The target is a TIGR03067 domain-containing protein from Gemmata, possibly a single domain of it: MRIPLLTVLTTIALVLAPARGADETTEKELKRFQGEWKVVELTKDGETRKRDKLKDQAWSFKGDKLVPLDNKDDVATIKIDPSKKPAALDIIDKSGDRVESIYKFTGDDKLTICGQTDGKRPTEFAAKKGSGAMLFVLERVKK

The starting binder is a nanobody (VHH): QVQLQESGGGLVQPGGSLRLSCAASGTVNGSHKMGWYRQAPGKERELVASISRRGRIRYAESVEGRFTISRDNVKNTLYLQMNSLKPEDTAMYYCRDSFDFSWGQGTQVTVSS

Co-folded model of the target and the binder:
């Protein structure tokens, strides 16, 4: 009696496949940023300045880089987390200073960003008086 | 509105020194990244030196060891001490508050023998 039937405790090789869904979702969302965007509104300390007062400020997104077009040496790296509510955007300059922000798209051509330099990530798209937040409204530059 | 006013430019011989100042008005706390930039005729504006909110300093390679950036947060004033000046440093010098998208009007530095 007794077949030495090794019950195949085949070590179930843990699937080493990367978590592709999260990476792909983030990559797809990052593609929505790509291109040139003009700043059409800036709200700071409860006061809103519109495009004619913003001196043609524009931003270019290339891959994970944010380039201010009026100062191309001030390149930043962005990191996004579209799974958060509101969706998170970190802007990290060359010195390593991080602005923890939130973002939303309205259609394909309007982007809203809210952040502050010395504060926690905002929980709403507002720049109330005394909050230290800055609220940017951007529109995609058409070809 | 935040306004930035540069001063301290001028004509100097090679090897000389200048100190640039950038006074900010209307800036709350002056705690943003600030920097000095320069633009020579026919060239793009380039970074010379920057100081982050936390005090981290960067210099362009061409000026490192000769220029010193500093900031007085009480006076809301950014400084650039320029030593051992060369003809290649000739440019209009600007200050900038990077987060508030503010530029100054500029101050001319001319280094000529």
């Amino acid at each position: 009696m007794r077949i030495p039937l090794l019950t195949v405790l085949t070590t179930i090789a843990l699937v080493l496949a990367p978590a592709r869904g999260a990476d792909e979702t983030t990559e797809k969302e990052l593609k929505r940023f790509q291109g040139e965007w003009k700043v059409v509104e800036l709200t700071k300390d409860g006061e809103t300045r519109k495009r004619d007062k913003l001196k043609d400020q524009a931003w270019s997104f290339k891959g994970d880089k944010l380039v201010p077009l009026d100062n191309k040496d001030d390149v930043a790296t962005i990191k996004i987390d579209p799974s958060k509510k509101p969706a998170a955007l970190d802007i990290i300059d060359k010195s390593g200073d991080r602005v923890e922000s939130i973002y939303k798209f309205t259609g394909d051509d309007k982007l809203t960003i809210c952040g502050q330099t010395d504060g926690k990530r905002p929980t709403e798209f507002a720049a109330k008086k005394g909050s230290g937040a800055m609220l940017f409204v951007l529109e995609r530059v058409k070809k | 509105q935040v306004q930035l006013q540069e001063s301290g430019g001028g004509l100097v011989q090679p090897g000389g020194s200048l100190r640039l100042s950038c006074a900010a008005s209307g800036t709350v706390n002056g705690s943003h990244k600030m920097g000095w930039y320069r633009q020579a005729p026919g060239k793009e504006r380039e970074l010379v030196a920057s100081i982050s909110r936390r005090g981290r300093i960067r210099y362009a390679e061409s000026v490192e060891g000769r220029f010193t950036i500093s900031r007085d947060n009480v006076k809301n004033t950014l400084y650039l001490q320029m030593n051992s000046l060369k003809p290649e440093d000739t440019a209009m010098y600007y200050c900038r508050d990077s987060f508030d998208f503010s530029w100054g009007q500029g101050t001319q530095v001319t280094v000529s023998s």

Residues are numbered sequentially along each chain, not by an antibody scheme. The site spans strands and loops of the target, mixing hydrophobic residues (Leu42, Val99, Met134, Phe136) with acidic ones (Asp70, Asp74, Asp93, Asp97) and basic ones (Lys44, Arg49, Lys94).

All structures and outcomes here are computed, and none has been tested experimentally. Each variant mutates the template, the best binder so far, and is compared with it. The first template is the starting nanobody, which the prediction cannot place reliably on the target.

## Variant 1

Phe99Ile and Phe101Trp replace two CDR3 aromatics, neither with assignable contacts. Predicted affinity falls. The binding mode remains undefined, so there is no structural explanation to offer.

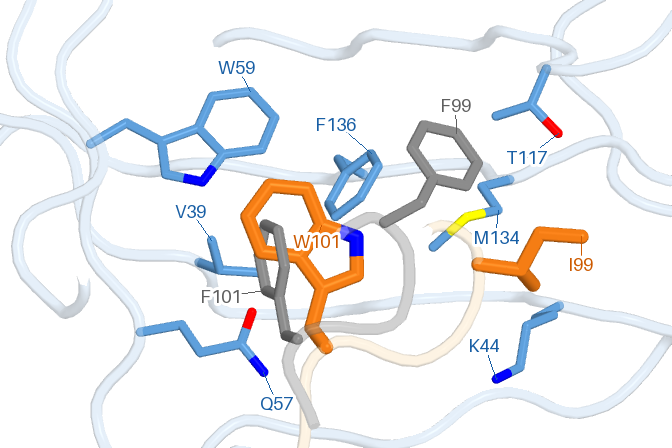
Phe99Ile and Phe101Trp near target Gln57, Trp59 and Met134, with old side chains gray, new ones orange and target residues blue. Dashes in these pictures mark polar contacts in a single prediction; the text goes by what most predictions agree on, which may be fewer bonds.

## Variant 2

Phe99Leu and Asp100Gly remove a ring and a charge from CDR3, again with no known partners. This is a predicted loss, and the nanobody still finds no dependable position.

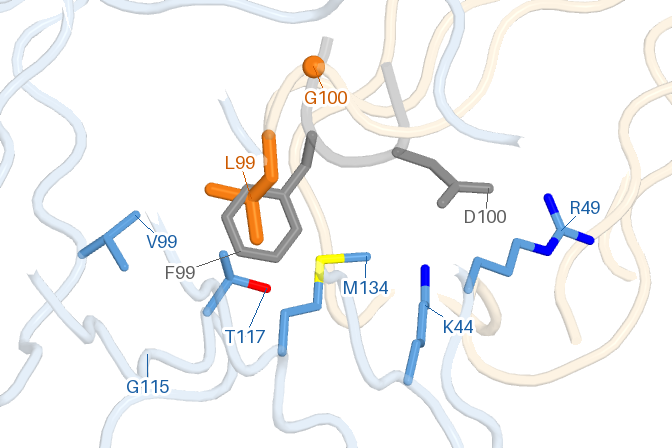
Phe99Leu and Asp100Gly with target Lys44, Arg49, Val99 and Met134.

## Variant 3

Lys33Arg in CDR1 accompanies Arg58Glu in CDR2; neither old residue has defined contacts. The modelled interaction gets much stronger, and this becomes the template. Glu58 forms a salt bridge with target Lys94, while Arg33 packs against that lysine and hydrogen-bonds to target Ser95. Each also lies near a like charge, Arg33 by target Lys94 and Glu58 by target Asp73. The charge reversal plausibly helps anchor the binder, though either mutation could be responsible.

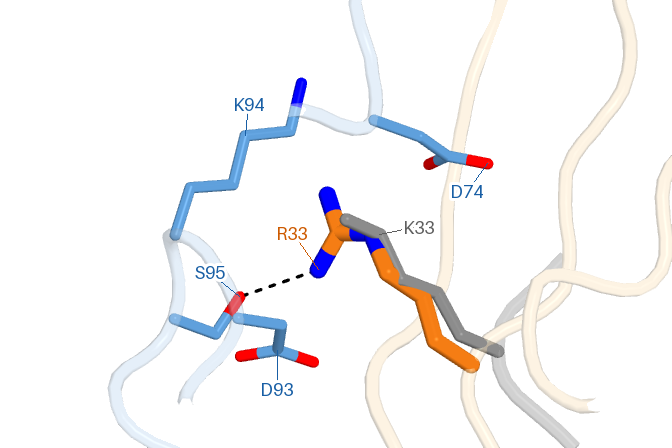
Lys33Arg with target Asp74, Asp93, Lys94 and Ser95.

## Variant 4

Thr27Pro and Ser31Gly alter CDR1, where Thr27 packs and hydrogen-bonds with target Asp45 and Ser31 grazes target Thr117. Predicted affinity is essentially unchanged, so the template stays. Pro27 makes no lasting contact and Gly31 still grazes the threonine, suggesting that the Asp45 contact is dispensable.

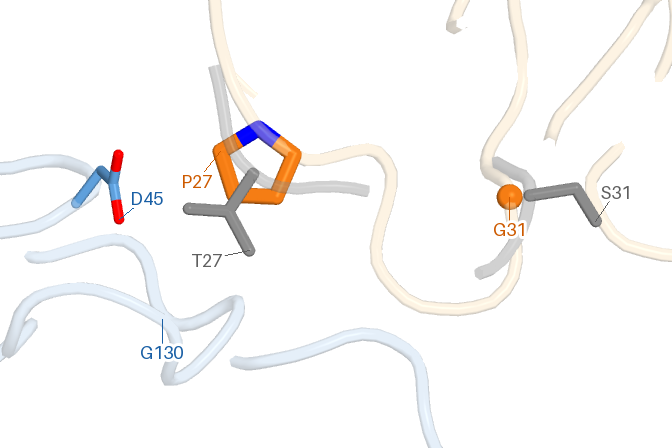
Thr27Pro and Ser31Gly with target Asp45 and Gly130.

## Variant 5

Ser31Arg revisits the residue beside target Thr117, while Arg56Lys replaces a CDR2 residue hydrogen-bonded to the backbone of target Ser95. The pair is expected to enhance affinity and is carried forward. Arg31 and Lys56 only brush those same partners, so the contacts do not explain the gain.

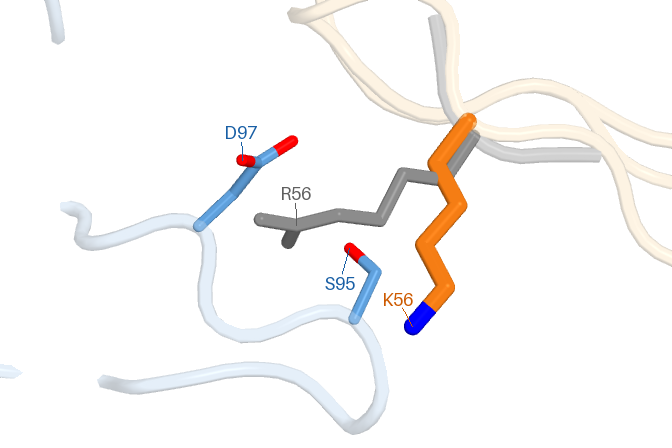
Arg56Lys with target Ser95 and Asp97.

## Variant 6

Gly26Tyr adds a ring at a CDR1 position with no stable contact, and Ser98Thr branches a CDR3 residue that hydrogen-bonds to target Asp74. A large predicted loss follows. Tyr26 packs on target Lys44 and Thr98 keeps the hydrogen bond, but binder Arg33 loses its salt bridge to target Asp74. The extra methyl may crowd that aspartate, or the loop may need glycine's flexibility.

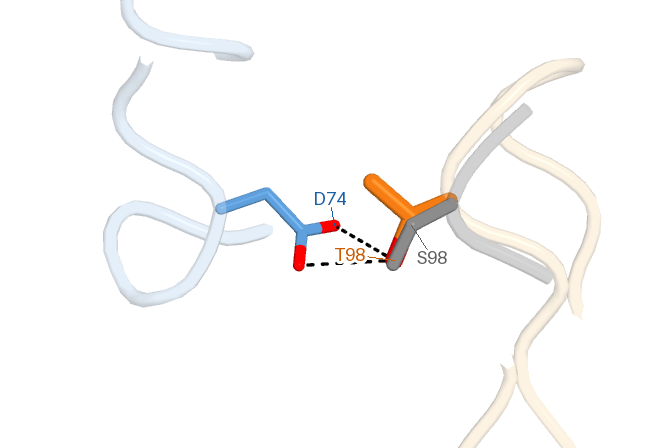
Ser98Thr with target Asp74.

## Variant 7

Ser52Asn in CDR2 is paired with Asp97Trp in CDR3. The serine lightly touches target Ser95 and Asp97, and the binder's own Asp97 skims target Lys44. Predicted affinity falls sharply. Asn52 makes closer contact with both its neighbours, Trp97 finds no regular partner, and binder Arg33 trades its salt bridge with target Asp93 for one with Asp73. Added bulk at either position may disturb the charge network.

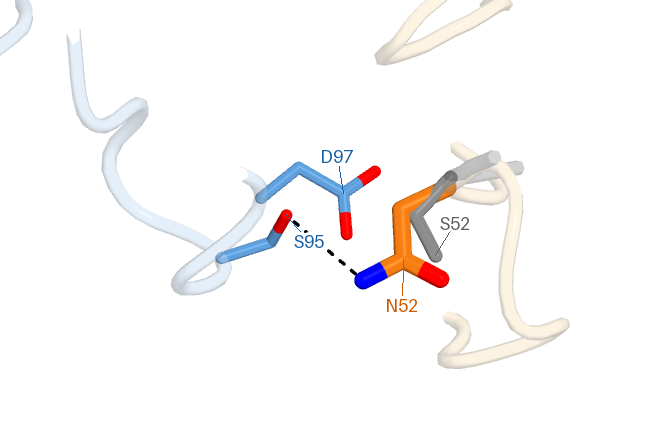
Ser52Asn with target Ser95 and Asp97.

## Variant 8

Thr27Asn changes the residue packed on target Asp45, and Phe99Trp enlarges the ring resting on target Val99 and Met134. The modelled interaction gets weaker. Asn27 merely grazes target Lys44. Trp99 extends to target Gly115, Gln116 and Thr117, yet framework Leu47 leaves target Asp73, so the larger ring may nudge the binder out of position.

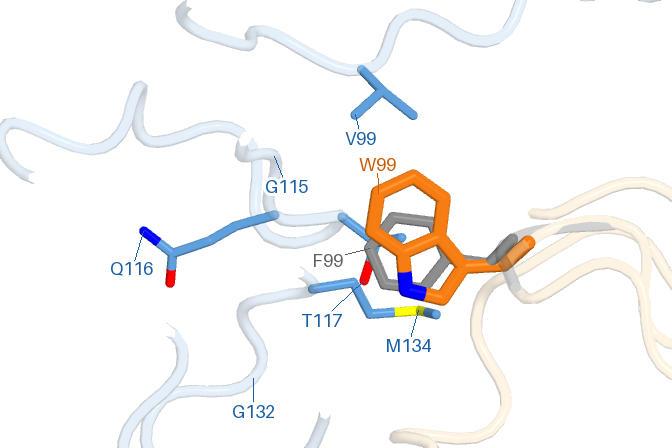
Phe99Trp with target Val99, Gly115, Gln116, Thr117 and Met134.

## Variant 9

Ser52Asp puts an acid beside target Ser95 and Asp97. Asp100Arg reverses a residue that salt-bridges target Lys44 and packs on Met134. Together they are expected to reduce affinity greatly, and the binding mode dissolves. Repulsion is plausible at both positions, with acid facing acid and base facing base.

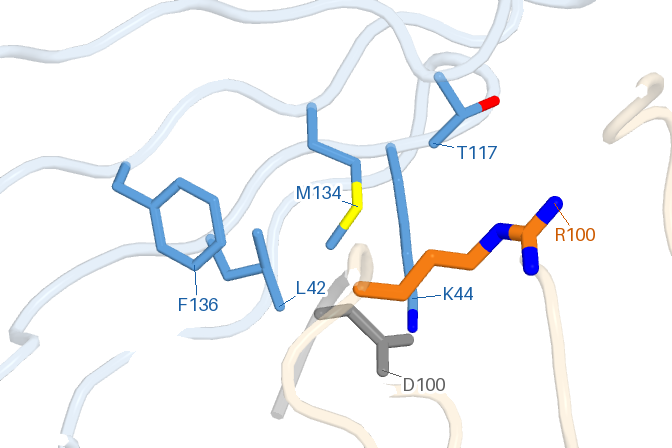
Asp100Arg with target Leu42, Lys44 and Met134.

## Variant 10

Asn29Lys changes a CDR1 residue with no persistent contact, and Phe101Leu removes a ring packed on target Trp59, Pro68 and Phe136. The prediction hardly moves, and the template is retained. Lys29 lies against target Gly130 and Gly132. Leu101 packs on target Val39, Leu42, Gln57, Trp59 and Phe136, and its backbone hydrogen-bonds to that glutamine. An aromatic ring seems unnecessary here.

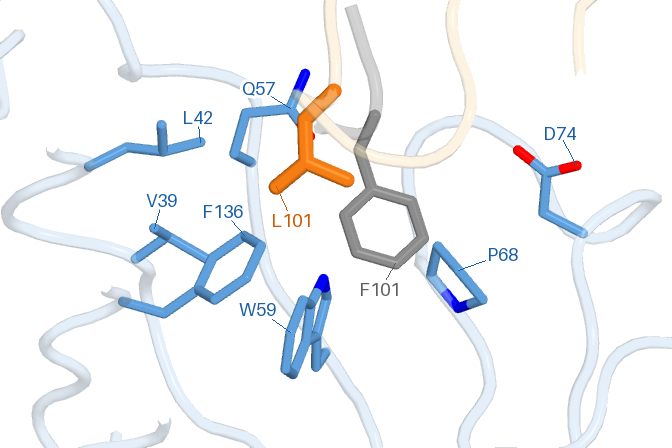
Phe101Leu with target Val39, Leu42, Gln57, Trp59 and Phe136.

## Variant 11

Asp100Glu lengthens the acid paired with target Lys44, while Phe101Gly deletes the side chain packed on target Trp59, Pro68 and Phe136. Predicted affinity rises, giving a new template. Glu100 now bridges both target Lys44 and Arg49 and packs on Leu42 and Met134. Both new residues make backbone hydrogen bonds to target Gln57. Glutamate's reach and glycine's flexibility may cooperate, although their contributions cannot be separated.

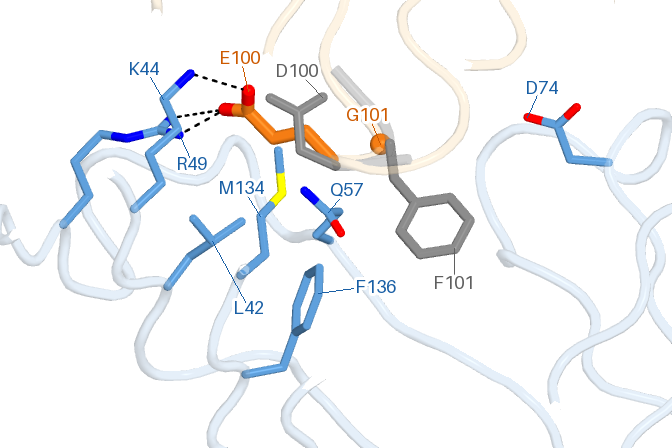
Asp100Glu and Phe101Gly with target Leu42, Lys44, Arg49, Gln57 and Met134.

## Variant 12

Ser98Arg replaces the hydroxyl bonded to target Asp74, and Glu100Thr removes the acid bridging target Lys44 and Arg49. The modelled interaction gets far weaker, with no reliable placement. Threonine cannot form those salt bridges, and arginine may be too large for the serine's space.

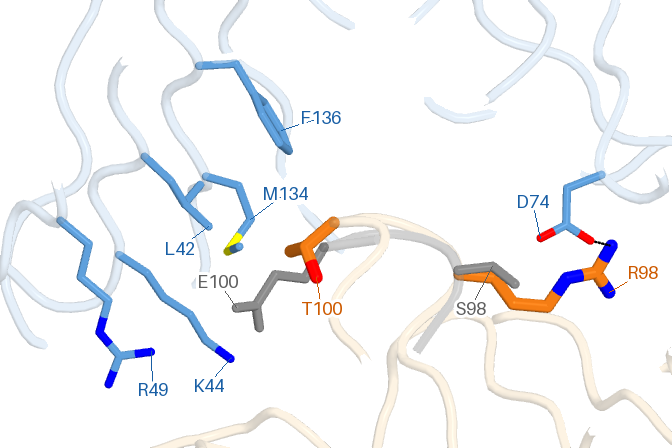
Ser98Arg and Glu100Thr with target Lys44, Arg49 and Asp74.

## Variant 13

Ser98Arg, facing target Asp74, now comes with Gly101His, where the backbone bonds to target Gln57. The predicted loss is large, and the binder again has no settled position. With Glu100 intact, suspicion falls on the shared arginine despite its complementary charge, though histidine may contribute.

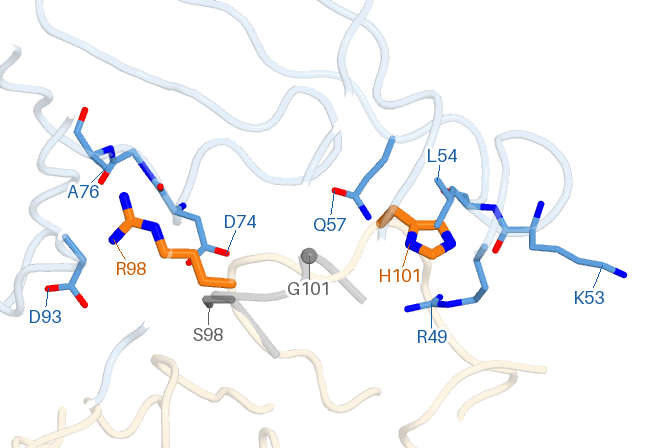
Ser98Arg and Gly101His laid onto the template's pose, with target Arg49, Gln57 and Asp74.

## Variant 14

Thr27Asn alters the contact with target Asp45, and Glu100Gln neutralizes the partner of target Lys44 and Arg49. Predicted affinity falls. Asn27 only skims target Gly130. Gln100 keeps much of the packing and the backbone bond but neither salt bridge. The charge probably matters, although Thr27Asn also appeared in an earlier predicted loss.

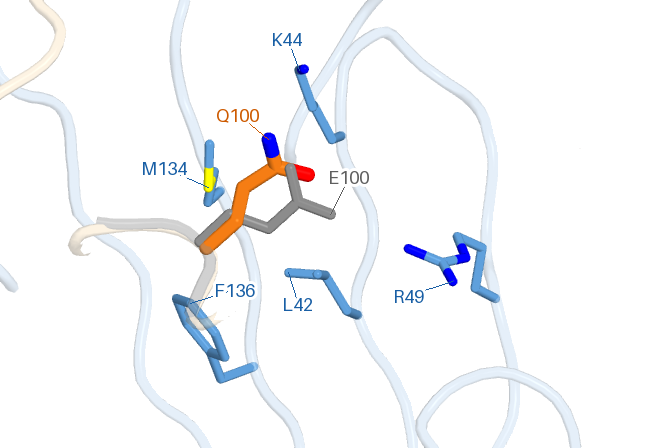
Glu100Gln with target Leu42, Lys44, Arg49 and Met134.

## Variant 15

Asn29Gln extends a residue now hydrogen-bonded to target Lys44. Phe99Gly strips the ring from target Val99, Gly115, Thr117 and Met134. This is expected to reduce affinity substantially. Gln29 holds no contact, and Gly99 scarcely reaches target Met134 and Phe136. Lost hydrophobic burial is the likeliest cause.

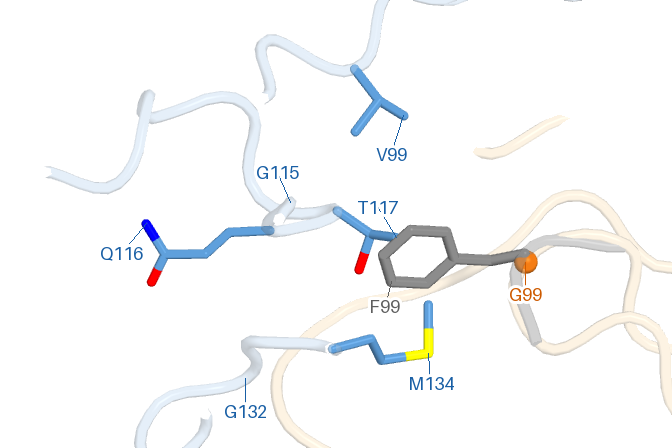
Phe99Gly with target Val99, Gly115, Thr117 and Met134.

## Variant 16

Arg53Tyr changes a CDR2 residue whose backbone bonds to target Asp97. Arg96Lys changes a CDR3 residue that bridges target Asp70 and Asp74 and packs on Asn71. Predicted affinity drops steeply, and the binder shifts. Tyr53 only brushes its partner, and Lys96 retains just the bridge to target Asp70. Arginine's broad guanidinium group may be needed to span both acids.

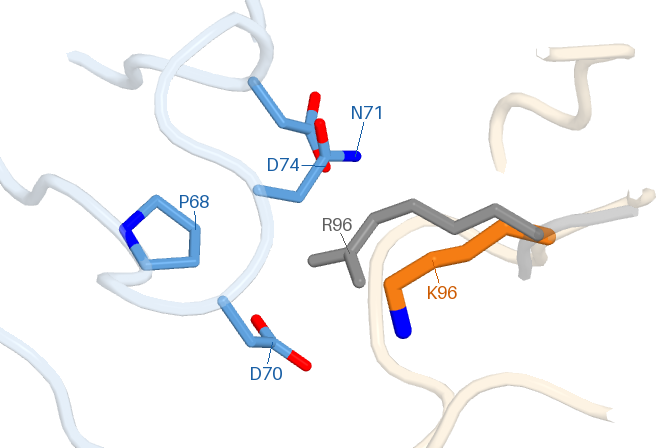
Arg96Lys with target Asp70, Asn71 and Asp74.

## Variant 17

Val28Pro replaces a CDR1 residue packed on target Lys44, Gly132 and Met134. Arg33Tyr replaces one that bridges target Asp93 and contacts Lys94 and Ser95. The modelled interaction is about as strong as before, and the template stands. Pro28 loses contact, while Tyr33 packs on target Asp93. New backbone bonds from binder Arg31 to target Thr117 and Asp118 may compensate.

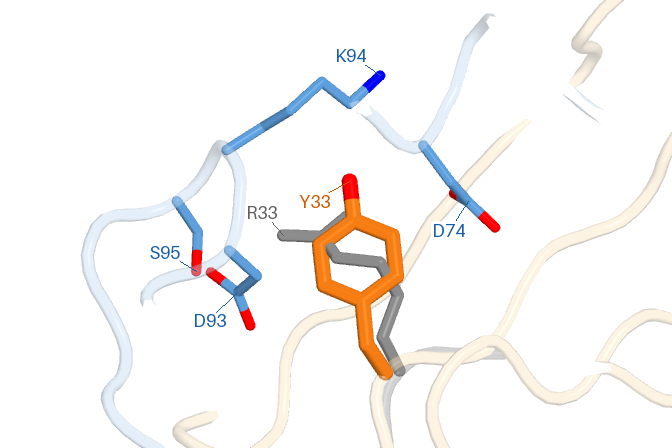
Arg33Tyr with target Asp93, Lys94 and Ser95.

## Variant 18

His32Asn changes a CDR1 residue packed on target Thr117, and Arg53Ala truncates the residue whose backbone bonds to target Asp97. Predicted affinity holds level, so neither is adopted. Asn32 hydrogen-bonds to the threonine, and Ala53 keeps the backbone bond, suggesting that the arginine side chain contributes little.

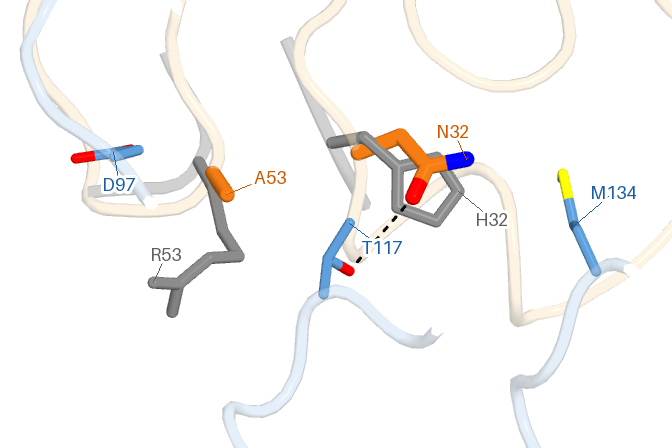
His32Asn and Arg53Ala with target Asp97, Thr117 and Met134.

## What the target wants

The best design is variant 11, carrying Lys33Arg, Arg58Glu, Ser31Arg, Arg56Lys, Asp100Glu and Phe101Gly. Its interface is confidently modelled, and its predicted affinity is far above the start's.

Final sequence: QVQLQESGGGLVQPGGSLRLSCAASGTVNGRHRMGWYRQAPGKERELVASISRRGKIEYAESVEGRFTISRDNVKNTLYLQMNSLKPEDTAMYYCRDSFEGSWGQGTQVTVSS

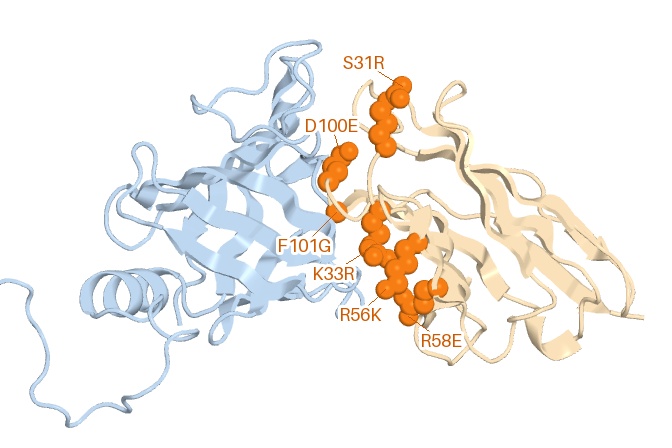
The final complex, with the target pale blue, the binder pale orange and mutated side chains as orange spheres.

Because mutations came in pairs, each position's role is an inference. The predictions favor a CDR3 with arginine at 96 spanning target Asp70 and Asp74, a small serine at 98, and phenylalanine at 99 against target Val99 and Met134. They favor glutamate at 100, reaching target Lys44 and Arg49, with glycine next to it at 101.

Elsewhere, they favor an acid at binder position 58 opposite target Lys94, serine at 52, and arginine or possibly tyrosine at 33 beside target Asp93. In the final model, binder Arg54 also bridges target Asp97, and framework Tyr37, Leu47 and Trp103 meet the target loop containing Asp70, Asn71 and Asp73. Much of CDR1 appears tolerant.

The changes to avoid, all associated with predicted losses, are enlarging binder residues 52 or 98, shrinking or enlarging Phe99, swapping Arg96 for lysine, and removing or reversing the charge at 100. Matched charge and fit appear to matter more than simply adding contacts.